Tuning a minibinder against a ketosteroid isomerase-like protein

The target, a ketosteroid isomerase-like protein from Pseudonocardiaceae: MSSSDADEVVRAYLDAVGALDLEALADTLADDVVMDLPYAPPGFPRRVEGKADVTAFFAGMPAMITPLRFHDYRLDALADDPGSIVAQYASDARILATDRPYRNSYIARFRVRGGAITWFAEYFDPVTLVEALGGTVTMPGQEVPT

The starting design, an 83-residue minibinder: MSNREVVEAMAEAYRELDFDVEVDGERLRVRFPEGSVEAEFEGDEMVARRGGEIILVFPMPNFNPAFAAFLAVLIYVASRSNR

The two are predicted to dock like this:
Amino acid sequence: MSSSDADEVVRAYLDAVGALDLEALADTLADDVVMDLPYAPPGFPRRVEGKADVTAFFAGMPAMITPLRFHDYRLDALADDPGSIVAQYASDARILATDRPYRNSYIARFRVRGGAITWFAEYFDPVTLVEALGGTVTMPGQEVPT
Amino acid sequence: MSNREVVEAMAEAYRELDFDVEVDGERLRVRFPEGSVEAEFEGDEMVARRGGEIILVFPMPNFNPAFAAFLAVLIYVASRSNR
Repeated sequence: MSSSDADEVVRAYLDAVGALDLEALADTLADDVVMDLPYAPPGFPRRVEGKADVTAFFAGMPAMITPLRFHDYRLDALADDPGSIVAQYASDARILATDRPYRNSYIARFRVRGGAITWFAEYFDPVTLVEALGGTVTMPGQEVPT
Repeated sequence: MSNREVVEAMAEAYRELDFDVEVDGERLRVRFPEGSVEAEFEGDEMVARRGGEIILVFPMPNFNPAFAAFLAVLIYVASRSNR
């Protein structure tokens, strides 16, 4: 797998998720894909296995959030594995329930094989997400709201 | 939107996904392949359980009907993560 082929697949994924285009998204995923969200806050999954379940997760997102509108992509292939991509990107969306902006920064690792993503881990700022959803995050020693 | 309205909206989402669901006030019970899940509000949080064990807790500070459909999906995904 050349790095330019893997780069194209990851860009297609980011475009699809950013637009919440589920058919385009599904076309980028292997049947046995694994999605890791290591920084997901409570209530959100930290690992989802299989294309059907990953697609179901994204199919539910329009009920929570406007299209993510991913932008400012930077993709770098690993020197020792050009089918592995590190991506940095940002979102600019709005949470429907709170009408608050949701602007996050991401770094993610993708493994691409046979023209499809077989694994990825997406890291984002969970404080940004929790606050956009209407929650609060306090530093130690602050008075906890009741 | 009241907690009852949230639960009713979740139930409608499950019916559209062809799952059996029963509603009792501010509680619902849905039948998944991995087993039945019960979801209810405990204070300002939605709590889902399978076999008495918590599989999801989600804070609900400001709710609308669109979010109920996503919450239904989150619970479904959580039920499969514990298989």

The site is a largely nonpolar helical face of the target, lined by F57, G60, M61, A63 and M64, with acidic D53 at one end and a loop carrying G43, F44 and P45 alongside. The binder's second helix lays F67, F70, V73, L74 and V77 against this surface, and its R80 forms a salt bridge with target D53. Binder L56 and F58, on the fifth strand, meet the loop.

All structures and binding effects here are computed rather than measured. Each variant is built on, and compared with, the best design so far, called the template.

What is the expected binding outcome of S81Y relative to the template?

Result: Binding is likely much impaired. Binder S81, at the end of the second helix, only grazes target R47, and with the much larger tyrosine there is no reliable placement for the binder. The contacts do not reveal why.

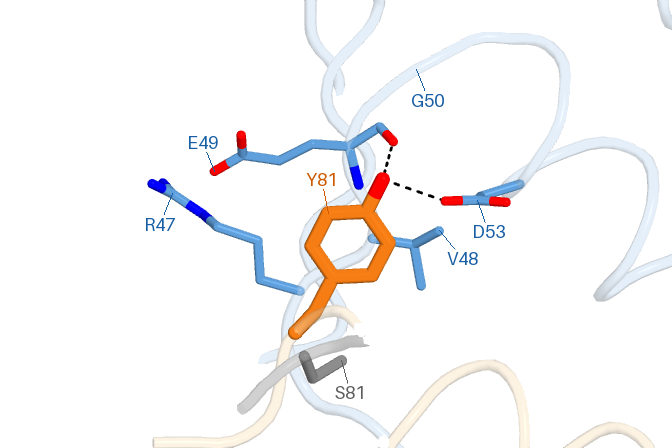
S81Y near target R47, V48, E49 and D53, with the old side chain in gray, the new one in orange and target residues in blue. Here and below, any dashes link polar atoms that lie close in one sampled model; the discussion ignores those that don't recur across predictions.

Which binds the target more strongly, V77L or the template?

Result: The variant is predicted to be far stronger. Binder V77 rests on target P45, whereas leucine, one carbon longer, reaches D53 and F57 on the target helix. That reach probably outweighs the contacts lost between binder A66 and target A63 and between binder L74 and target F57. V77L joins the template.

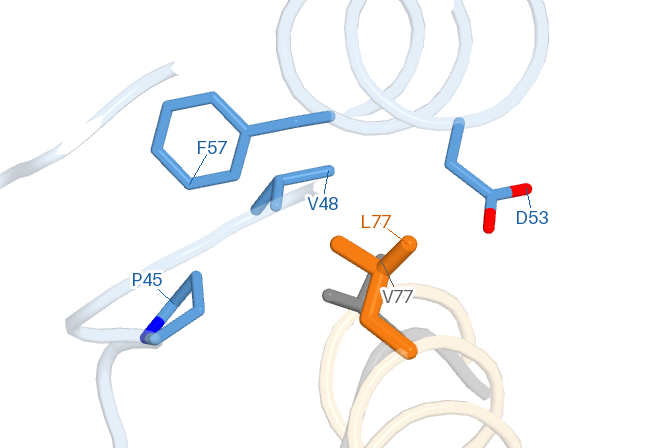
V77L beside target P45, V48, D53 and F57.

What does F70W do to binding?

Result: It weakens predicted binding. Binder F70 sits mid-interface against target F44, F57, G60, M61 and M64. Tryptophan keeps these partners and adds a hydrogen bond to the backbone of target F57, while binder A66 and L74 regain their contacts. The contacts do not explain the decline, though the larger ring may fit less comfortably.

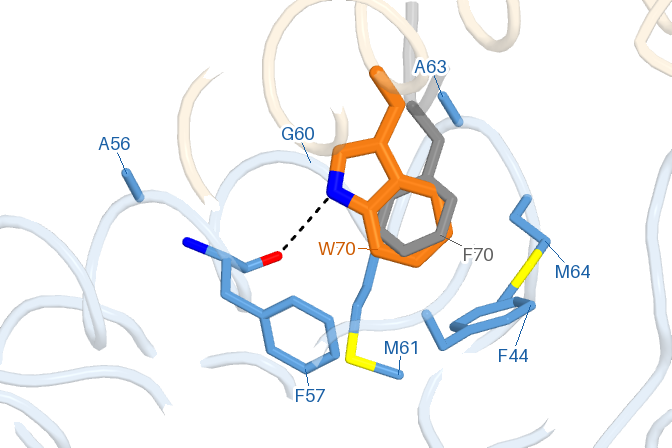
F70W among target F44, F57, G60, M61 and M64.

Should F70S/V73W/Y76K bind worse than the template?

Result: Yes, it is expected to be far worse, and no convincing complex emerges. On the binder helix, serine removes the central aromatic ring, tryptophan adds bulk where V73 skims target A56, F57 and G60, and lysine replaces a tyrosine that hydrogen-bonds to target D53. Any of these could be responsible.

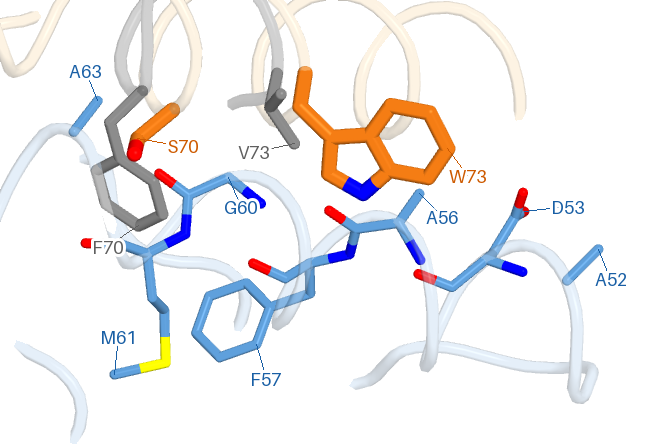
F70S and V73W laid onto the earlier design's pose, near target A56, F57, G60 and M61.

How is L74Y expected to fare against the template?

Result: Binding is likely much impaired. Binder L74, on the second helix, lies in light contact with target G43, P45 and F57, and the tyrosine variant has no dependable bound position. The space between the target's loop and helix may be too tight for a rigid ring with a polar tip.

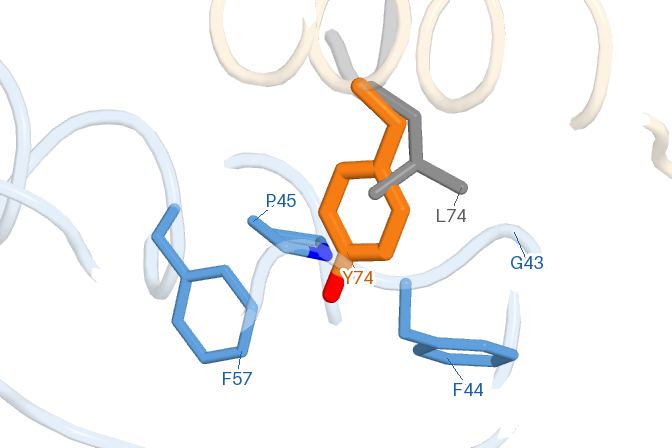
L74Y beside target G43, F44, P45 and F57.

Which binds more strongly, L77A or the template?

Result: The template, by a wide predicted margin. Alanine's methyl group is probably too short to replace leucine's packing against target D53 and F57, and the binder's placement becomes uncertain.

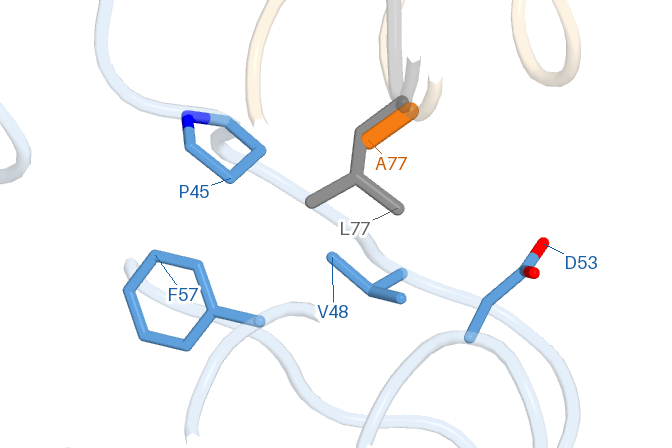
L77A laid onto the earlier design's pose, with target P45, V48, D53 and F57.

What does L56N/A66Q/S81Y do to binding?

Result: It strengthens predicted binding. Binder N56 brushes target G43 much as leucine did, while Q66 rests on target A63, which alanine hardly reached. Binder Y81, where serine had no steady partner, lies against target R47, V48, E49 and D53 and hydrogen-bonds to D53 and the E49 backbone. Elsewhere, binder V73 and L74 gain packing with target A56 and F57 respectively, while binder F70 loses it with target F44, and binder R80 with target D53.

Tyrosine's ring and hydroxyl seem suited to this partly polar edge, yet S81Y alone fares badly in the starting design. Its effect may depend on L77 or on its companions here, so no single substitution gets the credit. All three enter the template.

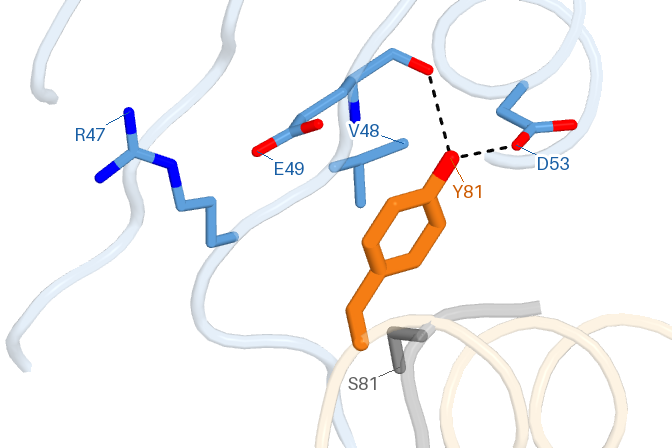
S81Y beside target R47, V48, E49 and D53.

Should F70W/L74Y/N82Q bind worse than the template?

Result: Yes, the prediction is far worse, with no trustworthy arrangement of the complex. Binder F70 and L74 both touch target F57, and enlarging either is unfavorable on the previous template, making them the likely causes. Binder N82, in a loop, only grazes target R46, and the effect of glutamine there is unresolved.

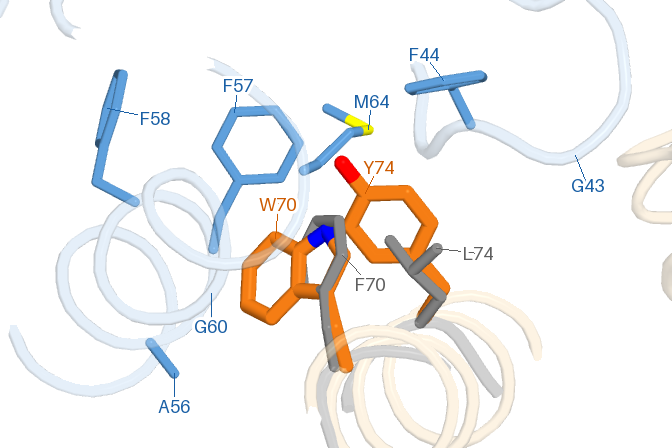
F70W and L74Y near target G43, F44, F57, G60 and M64.

What is the expected outcome of F70L relative to the template?

Result: Binding is likely much impaired. Leucine keeps target G60 and M64 but loses F57 and M61, and binder Q66 comes away from target A63. Being nonpolar is apparently not enough here, as the site seems to need the breadth of the phenyl ring.

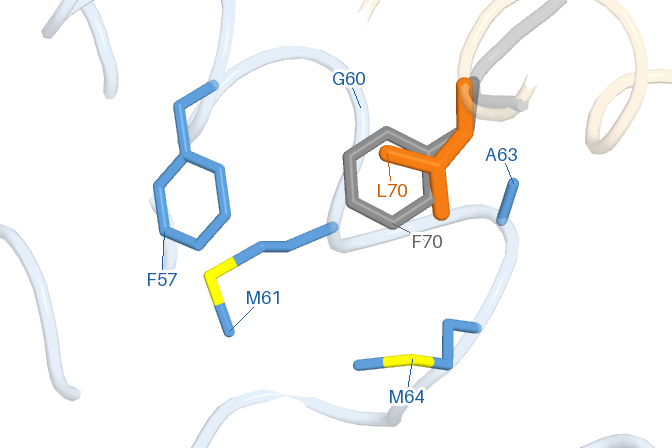
F70L facing target F57, G60, M61, A63 and M64.

Which binds more strongly, N56D or the template?

Result: The variant appears stronger in the prediction. Where asparagine on the binder's fifth strand merely skims target G43, aspartate settles against it and hydrogen-bonds to its backbone. A carboxylate is a good acceptor for a backbone NH, which may explain the gain. Binder M60 also picks up target A97, while binder F58 loses target F44. N56D is carried forward.

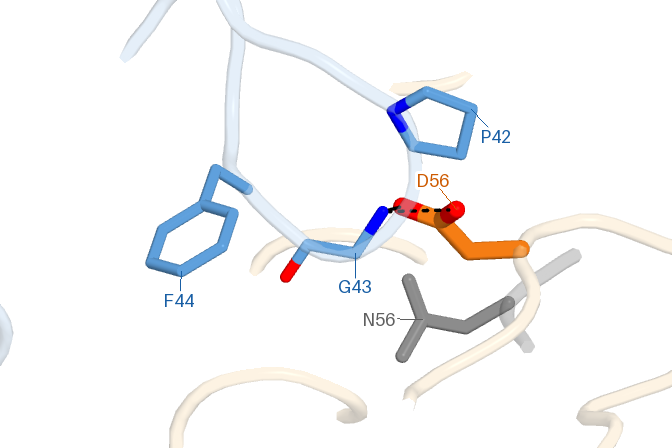
N56D beside target P42, G43 and F44.

What does D56T do to binding?

Result: It weakens modelled binding. Threonine loses the hydrogen bond and sits only loosely by target G43, and binder M60 leaves target A97. Binder F58 and L77 gain target F44 and V48 respectively, but this does not make up the difference. The short, branched side chain probably cannot engage the loop as aspartate does.

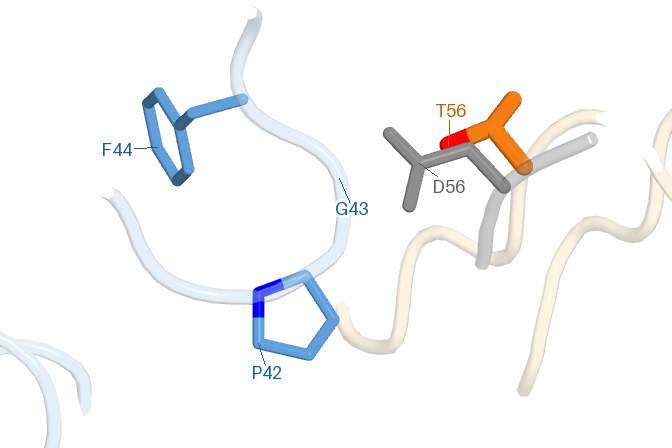
D56T beside target P42, G43 and F44.

Should M10I/D56N/F67L bind worse than the template?

Result: Yes, it is predicted to be far worse. Binder position 10, in the first helix, has no steady target contact before or after. Binder N56 keeps a hydrogen bond to target G43 but loses the packing, and L67 keeps target M64 while adding A97. Binder M60 and F63 both lose target A97, and V73 loses target A56, although binder F70 and L77 gain target F44 and V48. Undoing N56D probably contributes, but the shares of the other substitutions cannot be separated.

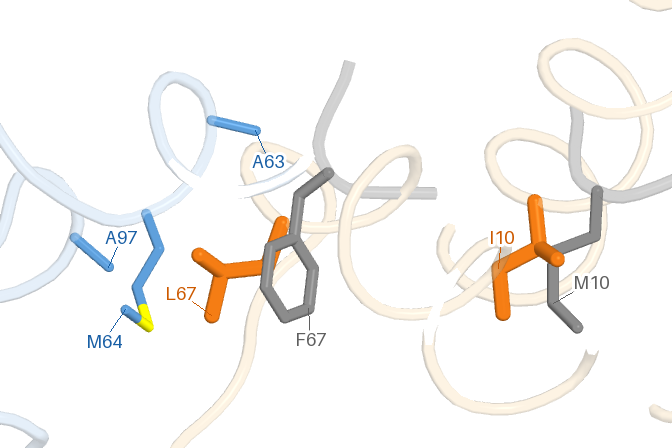
F67L and M10I, with target A63, M64 and A97.

How is V57I/Y76F/L77V expected to compare with the template?

Result: Binding is likely much impaired, and the binder has no clear placement. Binder V57 hydrogen-bonds to target G43 backbone to backbone, which isoleucine could in principle preserve. The likelier costs are on the helix, where Y76F removes the hydroxyl that can bond to target D53 and L77V reverses a large earlier gain.

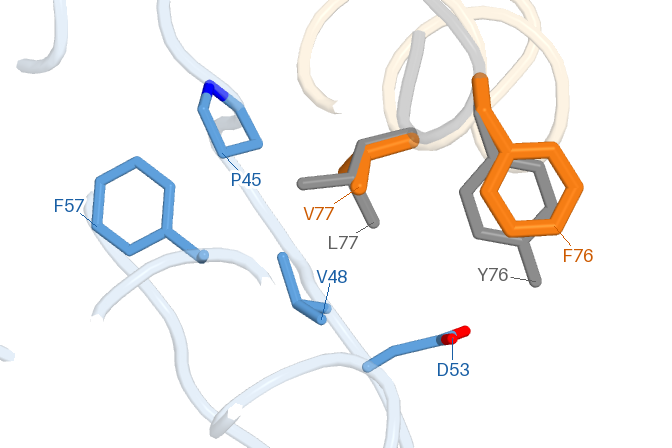
L77V and Y76F laid onto the earlier design's pose, near target P45, V48, D53 and F57.

Which binds more strongly, D56G/F70L/L77F or the template?

Result: The template is predicted to be far stronger, and the variant's bound structure is uncertain. Glycine removes the side chain that engages target G43, leucine shrinks the group facing target F57 and M61, and phenylalanine puts a ring where binder L77 meets target P45, D53 and F57. F70L is very costly alone, so this says little about the other two.

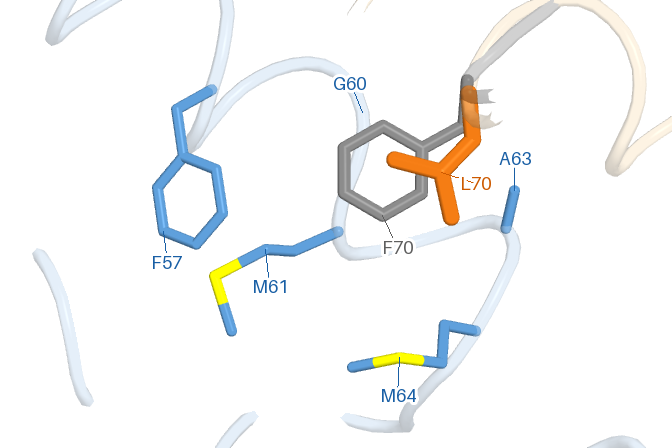
F70L laid onto the earlier design's pose, with target F57, G60, M61 and M64.

What does L77N do to binding?

Result: It sharply weakens predicted binding and leaves no reliable model of the complex. Asparagine branches like leucine but would put a polar amide against target P45 and F57. Taken with alanine and valine, this suggests that the position needs both reach and nonpolar character.

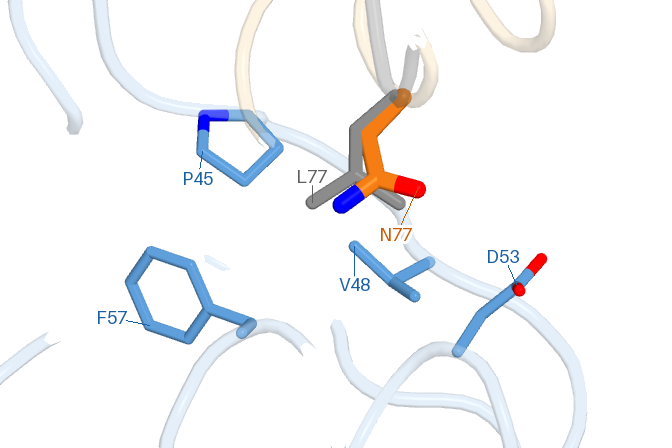
L77N laid onto the earlier design's pose, with target P45, V48, D53 and F57.

Should F70V bind worse than the template?

Result: Yes, it is expected to be far worse. Valine touches only target G60, giving up F57, M61 and M64. Binder D56 also loses its packing with target G43, and binder M60 with target A97. Like leucine, valine seems too small to cover this patch.

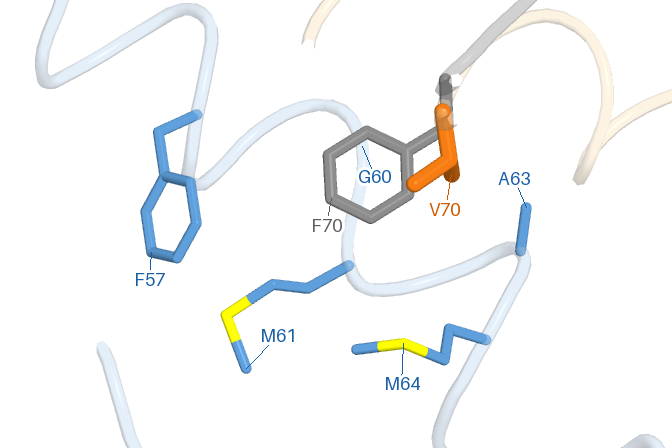
F70V facing target F57, G60, M61, A63 and M64.

What is the expected outcome of F63Y/F70G/Y76K relative to the template?

Result: Binding is likely much impaired, with no credible docked position. F63Y adds a hydroxyl to a binder loop residue lying on target L96 and A97, and Y76K replaces a partner of target D53. F70G removes the central side chain and puts flexible glycine in a helix. It is the leading suspect given the other variants at that position, but it is not isolated here.

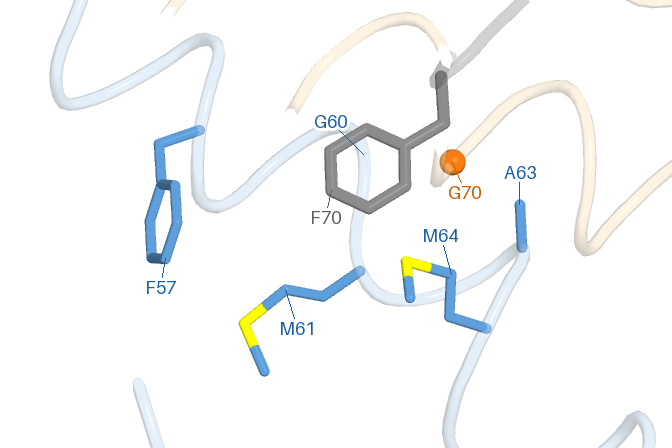
F70G laid onto the earlier design's pose, with target F57, G60, M61 and M64.

The best design overall is L56D/A66Q/V77L/S81Y relative to the start: MSNREVVEAMAEAYRELDFDVEVDGERLRVRFPEGSVEAEFEGDEMVARRGGEIIDVFPMPNFNPQFAAFLAVLIYLASRYNR

It is predicted to bind far better than the starting design, and its interface is modelled with confidence.

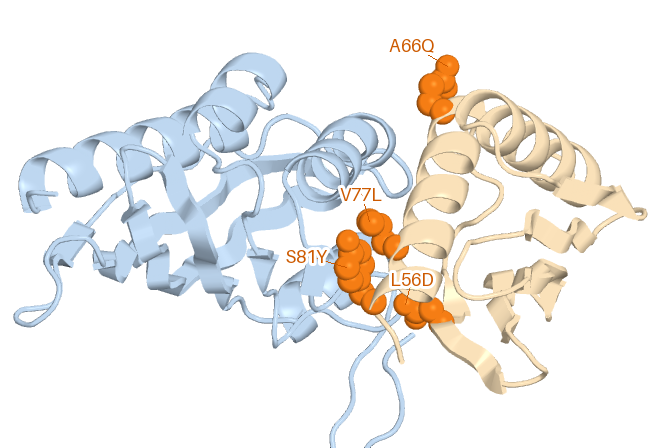
The final complex, with the target in pale blue, the binder in pale orange and side chains that differ from the start as orange spheres.

The predictions favor a binder helix with closely sized nonpolar side chains. Phenylalanine at binder position 70 covers target F57, G60, M61 and M64, and leucine at 77 fits among target P45, D53 and F57. Binder F67, V73 and L74 complete that face, while the loop residues M60 and F63 meet target A97.

At the edges, they favor polar partners. Aspartate at binder position 56 and the backbone of V57 hold target G43, while binder Y76, R80 and Y81 surround target D53, although the value of Y81 appears to depend on the rest of the sequence. They argue against smaller side chains or tryptophan at binder position 70, tyrosine at 74, short or polar side chains at 77, and trading the aspartate at 56 for asparagine or threonine.